User: How does this starting nanobody sit on its target, the head completion protein gp15 of Bacillus phage SPP1?

Target: MDIQRVKRLLSITNDKHDEYLTEMVPLLVEFAKDECHNPFIDKDGNESIPSGVLIFVAKAAQFYMTNAGLTGRSMDTVSYNFATEIPSTILKKLNPYRKMAR

Starting design: QLQLVESGGGLVQPGGSLRLSCEASGSVSGIRLTAWYRQAPGKQRELVAWISSYGIINYADSVKGRFTISRDNAKNTVYLQMNSLRPEDTAIYYCAALLRTGREYYLHWGKGTPVTVSS

Backbone model:
């Protein structure tokens, strides 16, 4: 997880959103892996997130930041339906990275 | 439902070690990610480490080389081994897990286990 790259993509220059991003970015990365049917692991076993997927993560995180009250920052269980909540224009950024599900 | 129970916190001297446990129970078969966060009084909650269902591990820079995250699937437990503890590691440590069920993602939080590093 690399919130600094997300922050650069969103032109965020301060630490105001760091708590939110360190929680949300890993969740969106795991969602992207599921949607693409691709763990994004290179042959050496290291995680290698394509730049286009990171752009998706950044835009989705930005969407939830502007709707922070909807996602909550509660220590209780929080539910996300990423596939229906994230606008289709953002979801489509994953399309070049999708593998066929079996 | 999924429940997370942290344990292993306590009082320890600087340079000491503790091992935290996060035991998951209930609907554990969809966990995508398990993470440790910590929050010191008056500070924002910060990421300490996470481990994905694919075995990918990440650490905050402040704990690299001192802390080790690991998973025992037979016990549904994620561990945080904390070595070379410093007073600035004093915080409440929270386990969090991302569970996928169907098309929904659930972020679950434990209640936390306090760690105090003091002479």

Reply: Its CDR3 runs along a target loop, making backbone hydrogen bonds from Tyr105 to target Tyr80 and from Leu107 to target Val78. Binder Tyr105 also lies against the target's Phe31 and Phe82 and hydrogen-bonds to its Asp34, which forms salt bridges with binder Arg32 and Arg100. Framework Arg45 pairs with target Glu19 and Glu23, while CDR2 reaches target Ile41. Numbering is sequential along each chain, with no antibody scheme.

All structures and binding changes here come from a model's predictions, not from measurement. Each candidate is compared with the reference, the best design so far.

User: What happens with valine in place of Leu107 and leucine in place of His108 in the binder's CDR3?

Reply: This probably ranks worse, so the reference stays. Val107 still touches target Leu27, but the backbone bond to target Val78 disappears. Leu108 cannot replace histidine's hydrogen bond to target Thr77, and the pose shifts. Together, the mutations may loosen CDR3 from the target loop.

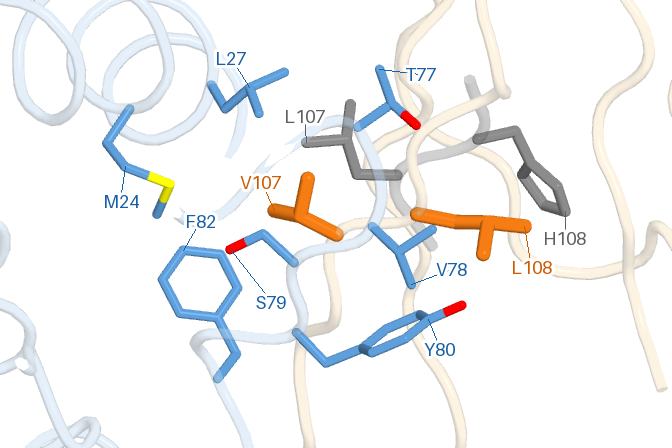
Valine in place of Leu107 and leucine in place of His108, with old side chains gray, new ones orange, and target residues including Leu27, Thr77 and Val78 blue. Throughout, dashed lines are the polar contacts of just the one model drawn; the description keeps to bonds found in a majority of the models.

User: What about serine in place of Gly30, glutamate in place of Tyr54 and arginine in place of Glu104?

Reply: The candidate ranks far worse and has no reliable pose. In the reference, CDR1's Gly30 makes no steady contact, Tyr54 rests on target Lys33, Pro39 and Ile41, and Glu104 meets target Asn81. The altered charges may matter, but no mutation is isolated.

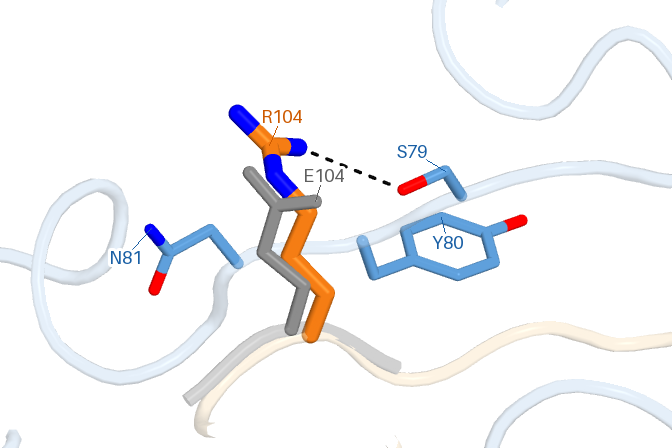
Arginine in place of Glu104, with target Ser79, Tyr80 and Asn81.

User: And glycine in place of Arg32, histidine in place of Glu104 and isoleucine in place of Tyr105?

Reply: These are expected to reduce affinity greatly. The new pose is uncertain, but glycine and isoleucine cannot supply the salt bridge and hydrogen bond that Arg32 and Tyr105 offer target Asp34.

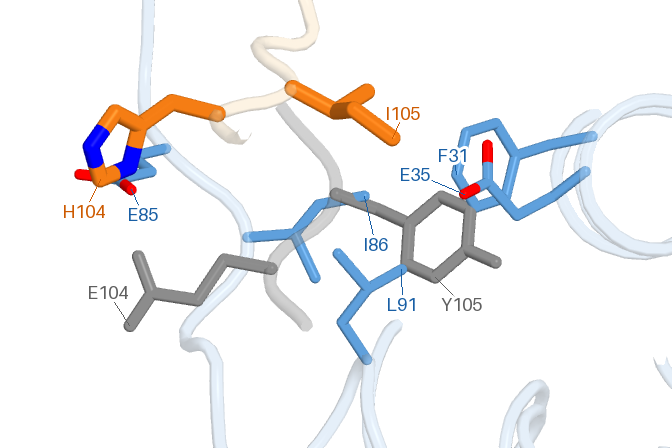
Isoleucine in place of Tyr105 and histidine in place of Glu104, the old binder overlaid on the new pose, with target Phe31, Glu35 and Ile86.

User: How about valine in place of Leu98, lysine in place of Tyr105 and asparagine in place of Tyr106?

Reply: That ranks far worse, with no dependable placement. In the reference, Leu98 covers target Leu27 and Glu30, Tyr105 the target's Phe31 and Phe82, and Tyr106 its Thr77 and Ser79. Shortening one side chain and removing two rings plausibly costs much of CDR3's packing.

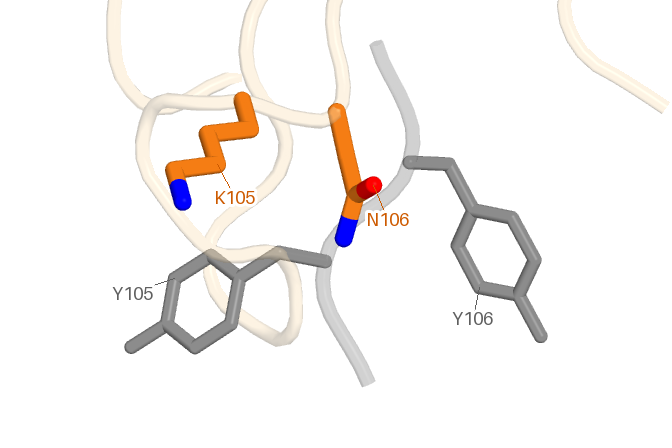
Lysine in place of Tyr105 and asparagine in place of Tyr106, the old binder overlaid on the new pose, with no target residue near enough to draw.

User: What does threonine in place of Ile57 do?

Reply: Predicted affinity is essentially unchanged, and the mutation is not kept. Neither side chain at this CDR2 position steadily touches the target. Elsewhere, gains accompany losses: binder Leu47 picks up target Thr22, for example, while binder Tyr54 leaves target Pro39.

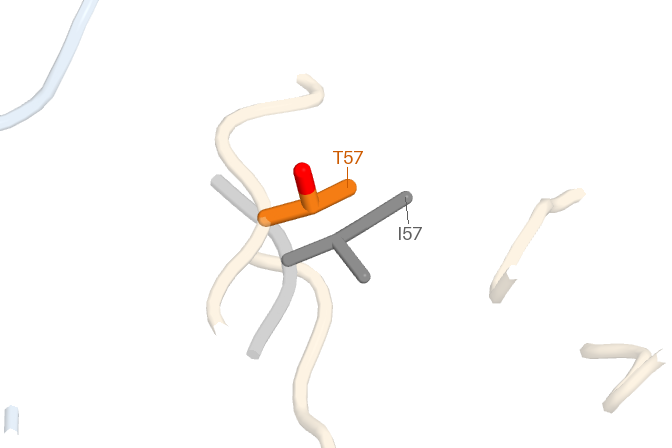
Threonine in place of Ile57, with no target residue near enough to draw.

User: And glutamine in place of Tyr105 alone?

Reply: A large drop in affinity is expected, and the pose becomes uncertain. Glutamine can hydrogen-bond but has no ring to lay against target Phe31 and Phe82, suggesting that polarity alone is insufficient.

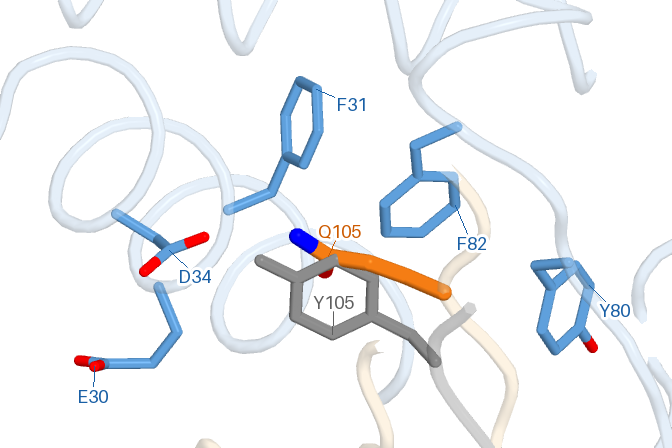
Glutamine in place of Tyr105, with target Phe31, Asp34 and Phe82.

User: What about asparagine in place of Ser52, leucine in place of Tyr105 and serine in place of Tyr106?

Reply: Together they rank far worse, leaving no trustworthy pose. CDR2's Ser52 only grazes target Glu30, whereas both tyrosines line the target loop, so their loss seems the likelier cause.

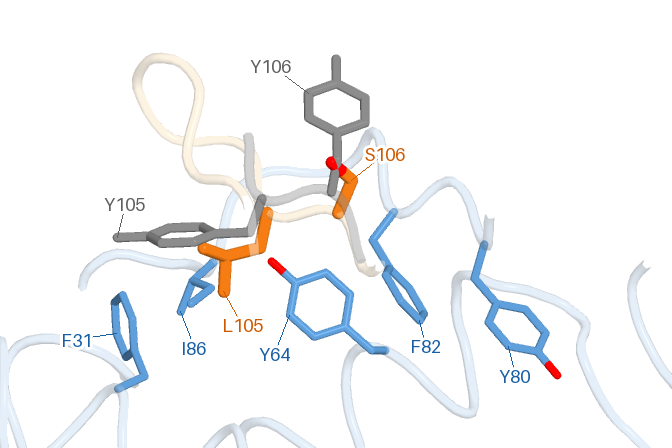
Leucine in place of Tyr105 and serine in place of Tyr106, the old binder overlaid on the new pose, with target Phe31, Tyr80 and Phe82.

User: How does phenylalanine in place of Tyr105 fare?

Reply: It is expected to reduce affinity sharply, and the binder cannot be placed with confidence. Phenylalanine keeps the ring and lacks only the hydroxyl, which points to tyrosine's hydrogen bond with target Asp34 as important.

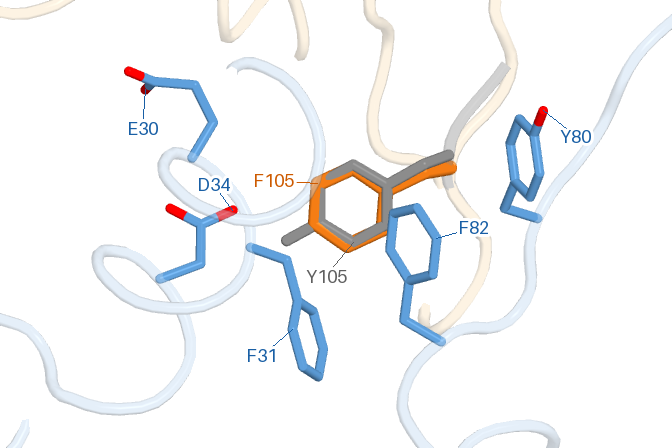
Phenylalanine in place of Tyr105, with target Phe31, Asp34 and Phe82.

User: In CDR2, what about valine in place of Trp50 and arginine in place of Ile56?

Reply: The pair ranks worse and adopts a different pose. Trp50 touches target Met1 in the reference, and Ile56 target Ile41 and Glu47. Now Val50 meets target Glu30, while Arg56 forms salt bridges with target Glu30 and Asp34. New charge pairs apparently need not improve an interface when it rearranges.

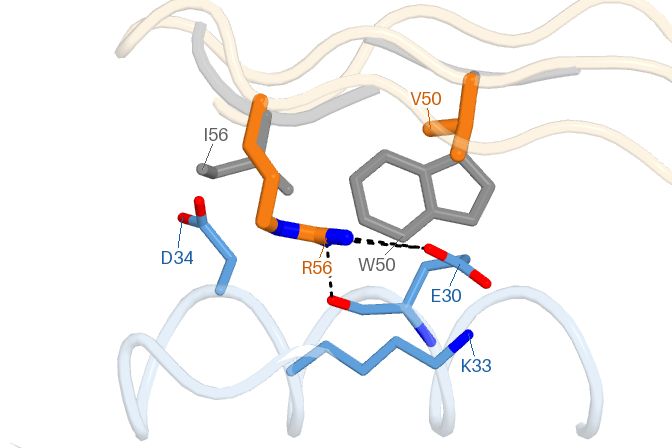
Arginine in place of Ile56 and valine in place of Trp50, the old binder overlaid on the new pose, with target Glu30, Lys33 and Asp34.

User: And histidine in place of Arg32, with tyrosine in place of both Leu107 and His108?

Reply: This candidate ranks far worse, its pose unresolved. Histidine, shorter and mostly neutral, is unlikely to preserve the salt bridge to target Asp34. The tyrosines might also crowd the contacts with target Leu27 and Thr77.

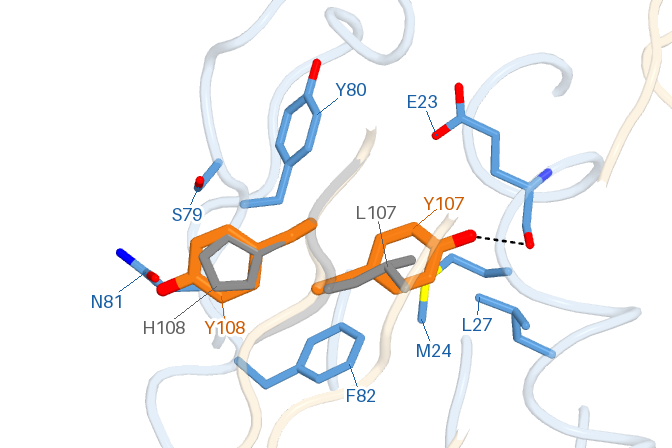
Tyrosine in place of Leu107 and His108, the old binder overlaid on the new pose, with target Glu23, Leu27 and Ser79.

User: What about phenylalanine in place of Tyr54 and asparagine in place of Ile56?

Reply: This is expected to enhance affinity and becomes the reference. Phe54 gives up tyrosine's target contacts, and Asn56 trades packing against target Ile41 and Glu47 for a hydrogen bond to the backbone of target Gly45. Binder Arg32 gains a salt bridge with target Glu30, and framework Gln44 and Leu47 gain contacts with target Glu19 and Thr22. These may outweigh binder Leu107's lost contacts with target Leu27 and Val78, though neither mutation can be credited alone.

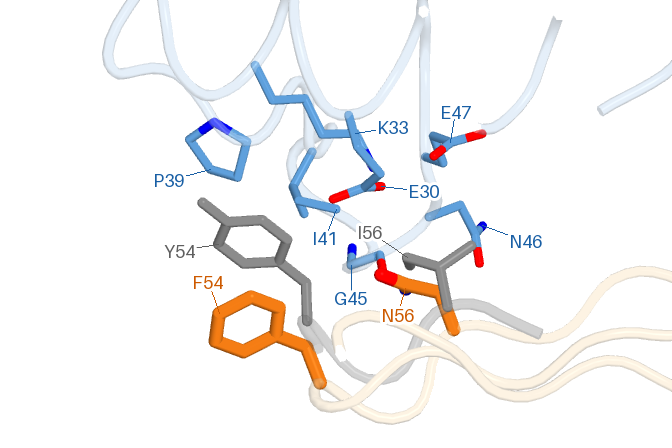
Asparagine in place of Ile56 and phenylalanine in place of Tyr54, with target Pro39, Ile41, Gly45 and Glu47.

User: And isoleucine in place of Asn56, valine in place of Leu99 and isoleucine in place of Thr101?

Reply: The candidate ranks better, and all three mutations carry forward. Restored Ile56 exchanges the bond to target Gly45 for hydrophobic contact with target Ile41. CDR3 positions 99 and 101 have no steady target contact before or after, so any effect is presumably indirect. Binder Arg45 and Trp109 also engage target Asp76, and binder Trp50 meets target Glu47. Which mutation helps remains open.

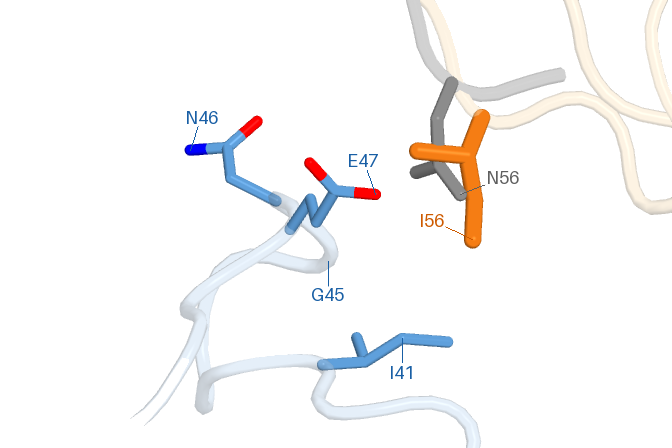
Isoleucine in place of Asn56, with target Ile41, Gly45 and Glu47.

User: How about lysine in place of Arg100, histidine in place of Arg103 and valine in place of Tyr105?

Reply: Expected affinity falls steeply, and no clear pose emerges. Arg103 only brushes the target loop, but Arg100 and Tyr105 both hold target Asp34. Given the single mutations at 105, losing tyrosine could be enough.

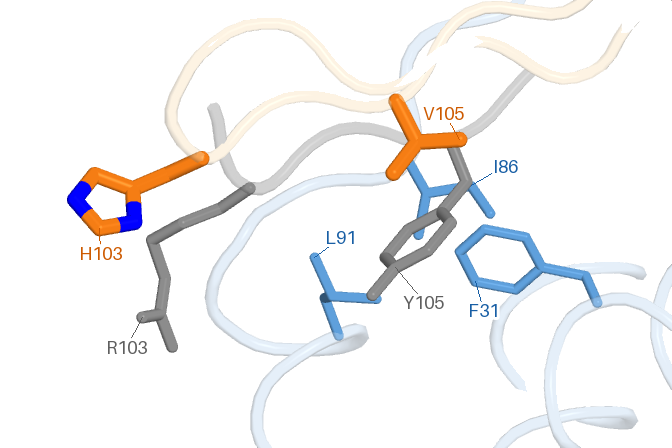
Valine in place of Tyr105 and histidine in place of Arg103, the old binder overlaid on the new pose, with target Phe31, Ile86 and Leu91.

User: What about valine in place of Trp50, arginine in place of Tyr105 and tyrosine in place of Leu107?

Reply: It ranks far worse, without a reliable pose. Trp50 currently touches target Glu47, and Leu107 target Glu23 and Leu27. Both fits may suffer, and although arginine could suit target Asp34, its charge seems a poor match for the neighboring phenylalanines.

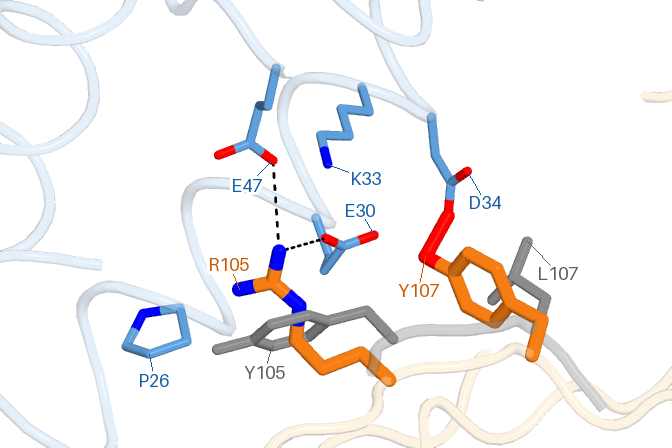
Arginine in place of Tyr105 and tyrosine in place of Leu107, the old binder overlaid on the new pose, with target Pro26, Glu30 and Asp34.

User: And methionine in place of Leu98 with histidine in place of Arg100?

Reply: These are expected to reduce affinity greatly. The pose is uncertain even with Tyr105 intact. That suggests a need for Leu98's fit against target Pro26, Leu27 and Glu30, Arg100's salt bridge with target Asp34, or both.

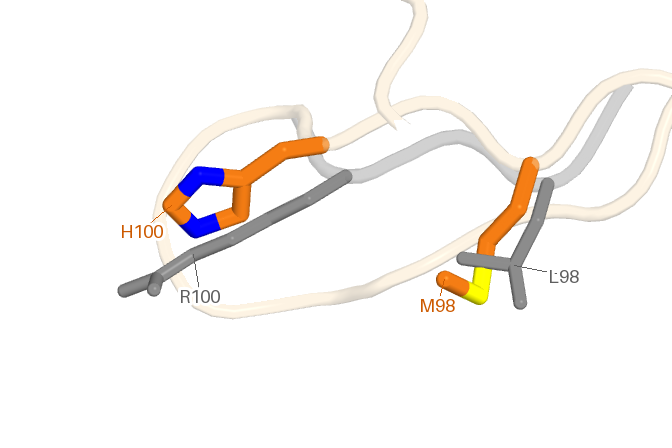
Methionine in place of Leu98 and histidine in place of Arg100, the old binder overlaid on the new pose, with no target residue near enough to draw.

User: What happens with asparagine in place of Leu98, threonine in place of Arg103 and histidine in place of Tyr105?

Reply: The ranking is far worse and the placement doubtful. Asparagine puts a polar group where leucine meets target Pro26 and Leu27, and histidine's smaller ring probably cannot span the target's phenylalanines and Asp34 as tyrosine does.

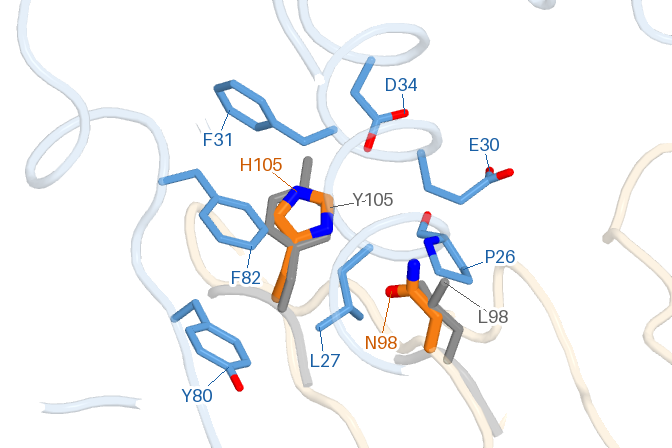
Histidine in place of Tyr105 and asparagine in place of Leu98, with target Leu27, Phe31, Asp34 and Phe82.

User: What does threonine in place of Ile57 do on the current reference?

Reply: Here it ranks slightly better and is kept. Position 57 still makes no steady target contact, and binder Arg45 and Trp109 lose their bonds to target Asp76, so the contacts do not explain the gain.

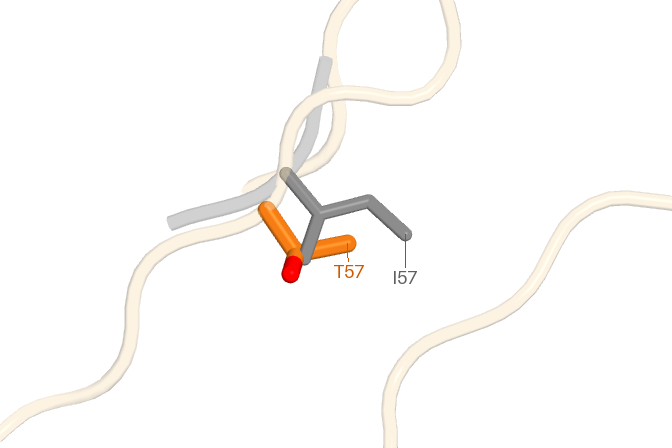
Threonine in place of Ile57, with no target residue close enough to show.

User: And aspartate in place of Glu104?

Reply: That is expected to reduce affinity by a wide margin. Glu104 hydrogen-bonds to target Ser79 and rests against it and target Tyr80, whereas Asp104 merely skims target Tyr80 and Asn81. The charge is the same, so shorter reach is the likely problem. Binder Arg32 also loses its salt bridge to target Glu30, though binder Phe54 gains contact with target Pro39 and Ile41.

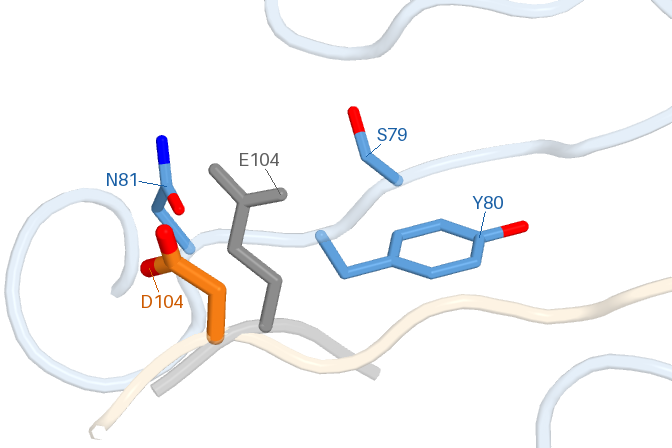
Aspartate in place of Glu104, with target Ser79, Tyr80 and Asn81.

User: Which design is best overall, and what does this target want from a binder?

Reply: The best is this one: QLQLVESGGGLVQPGGSLRLSCEASGSVSGIRLTAWYRQAPGKQRELVAWISSFGITNYADSVKGRFTISRDNAKNTVYLQMNSLRPEDTAIYYCAALVRIGREYYLHWGKGTPVTVSS

It carries phenylalanine in place of Tyr54, threonine in place of Ile57, valine in place of Leu99 and isoleucine in place of Thr101. It ranks far better than the start, with a confidently predicted interface. None of the four steadily touches the target, so their benefit appears indirect.

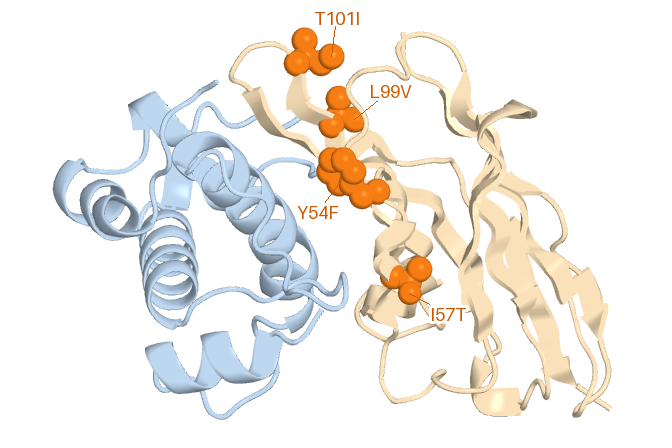
The final complex, with the target pale blue, the binder pale orange and side chains that differ from the start as orange spheres.

The predictions favor tyrosine at binder position 105, with its ring against target Phe31 and Phe82, its hydroxyl on target Asp34 and its backbone paired with target Tyr80. Beside it, they favor glutamate at 104, long enough to reach target Ser79.

The favored design meets the target's acidic helical surface with arginines: binder Arg32 and Arg100 at target Asp34, Arg32 also at target Glu30, and Arg45 at target Glu19 and Glu23. Leucines at 98 and 107 cover target Leu27, and Ile56 meets target Ile41. Framework Tyr37, Gln44, Leu47 and Trp109 add contacts around target Glu19, Thr22 and Glu23. These preferences are less certain, resting on modelled contacts and, at most, combined mutations.

The predictions argue against replacing Tyr105, even with phenylalanine, or shortening Glu104. More tentatively, they disfavor exchanging the arginines that face target Asp34 or the leucines over target Leu27. The room for improvement appears to lie in CDR2 and CDR3 positions beside these contacts.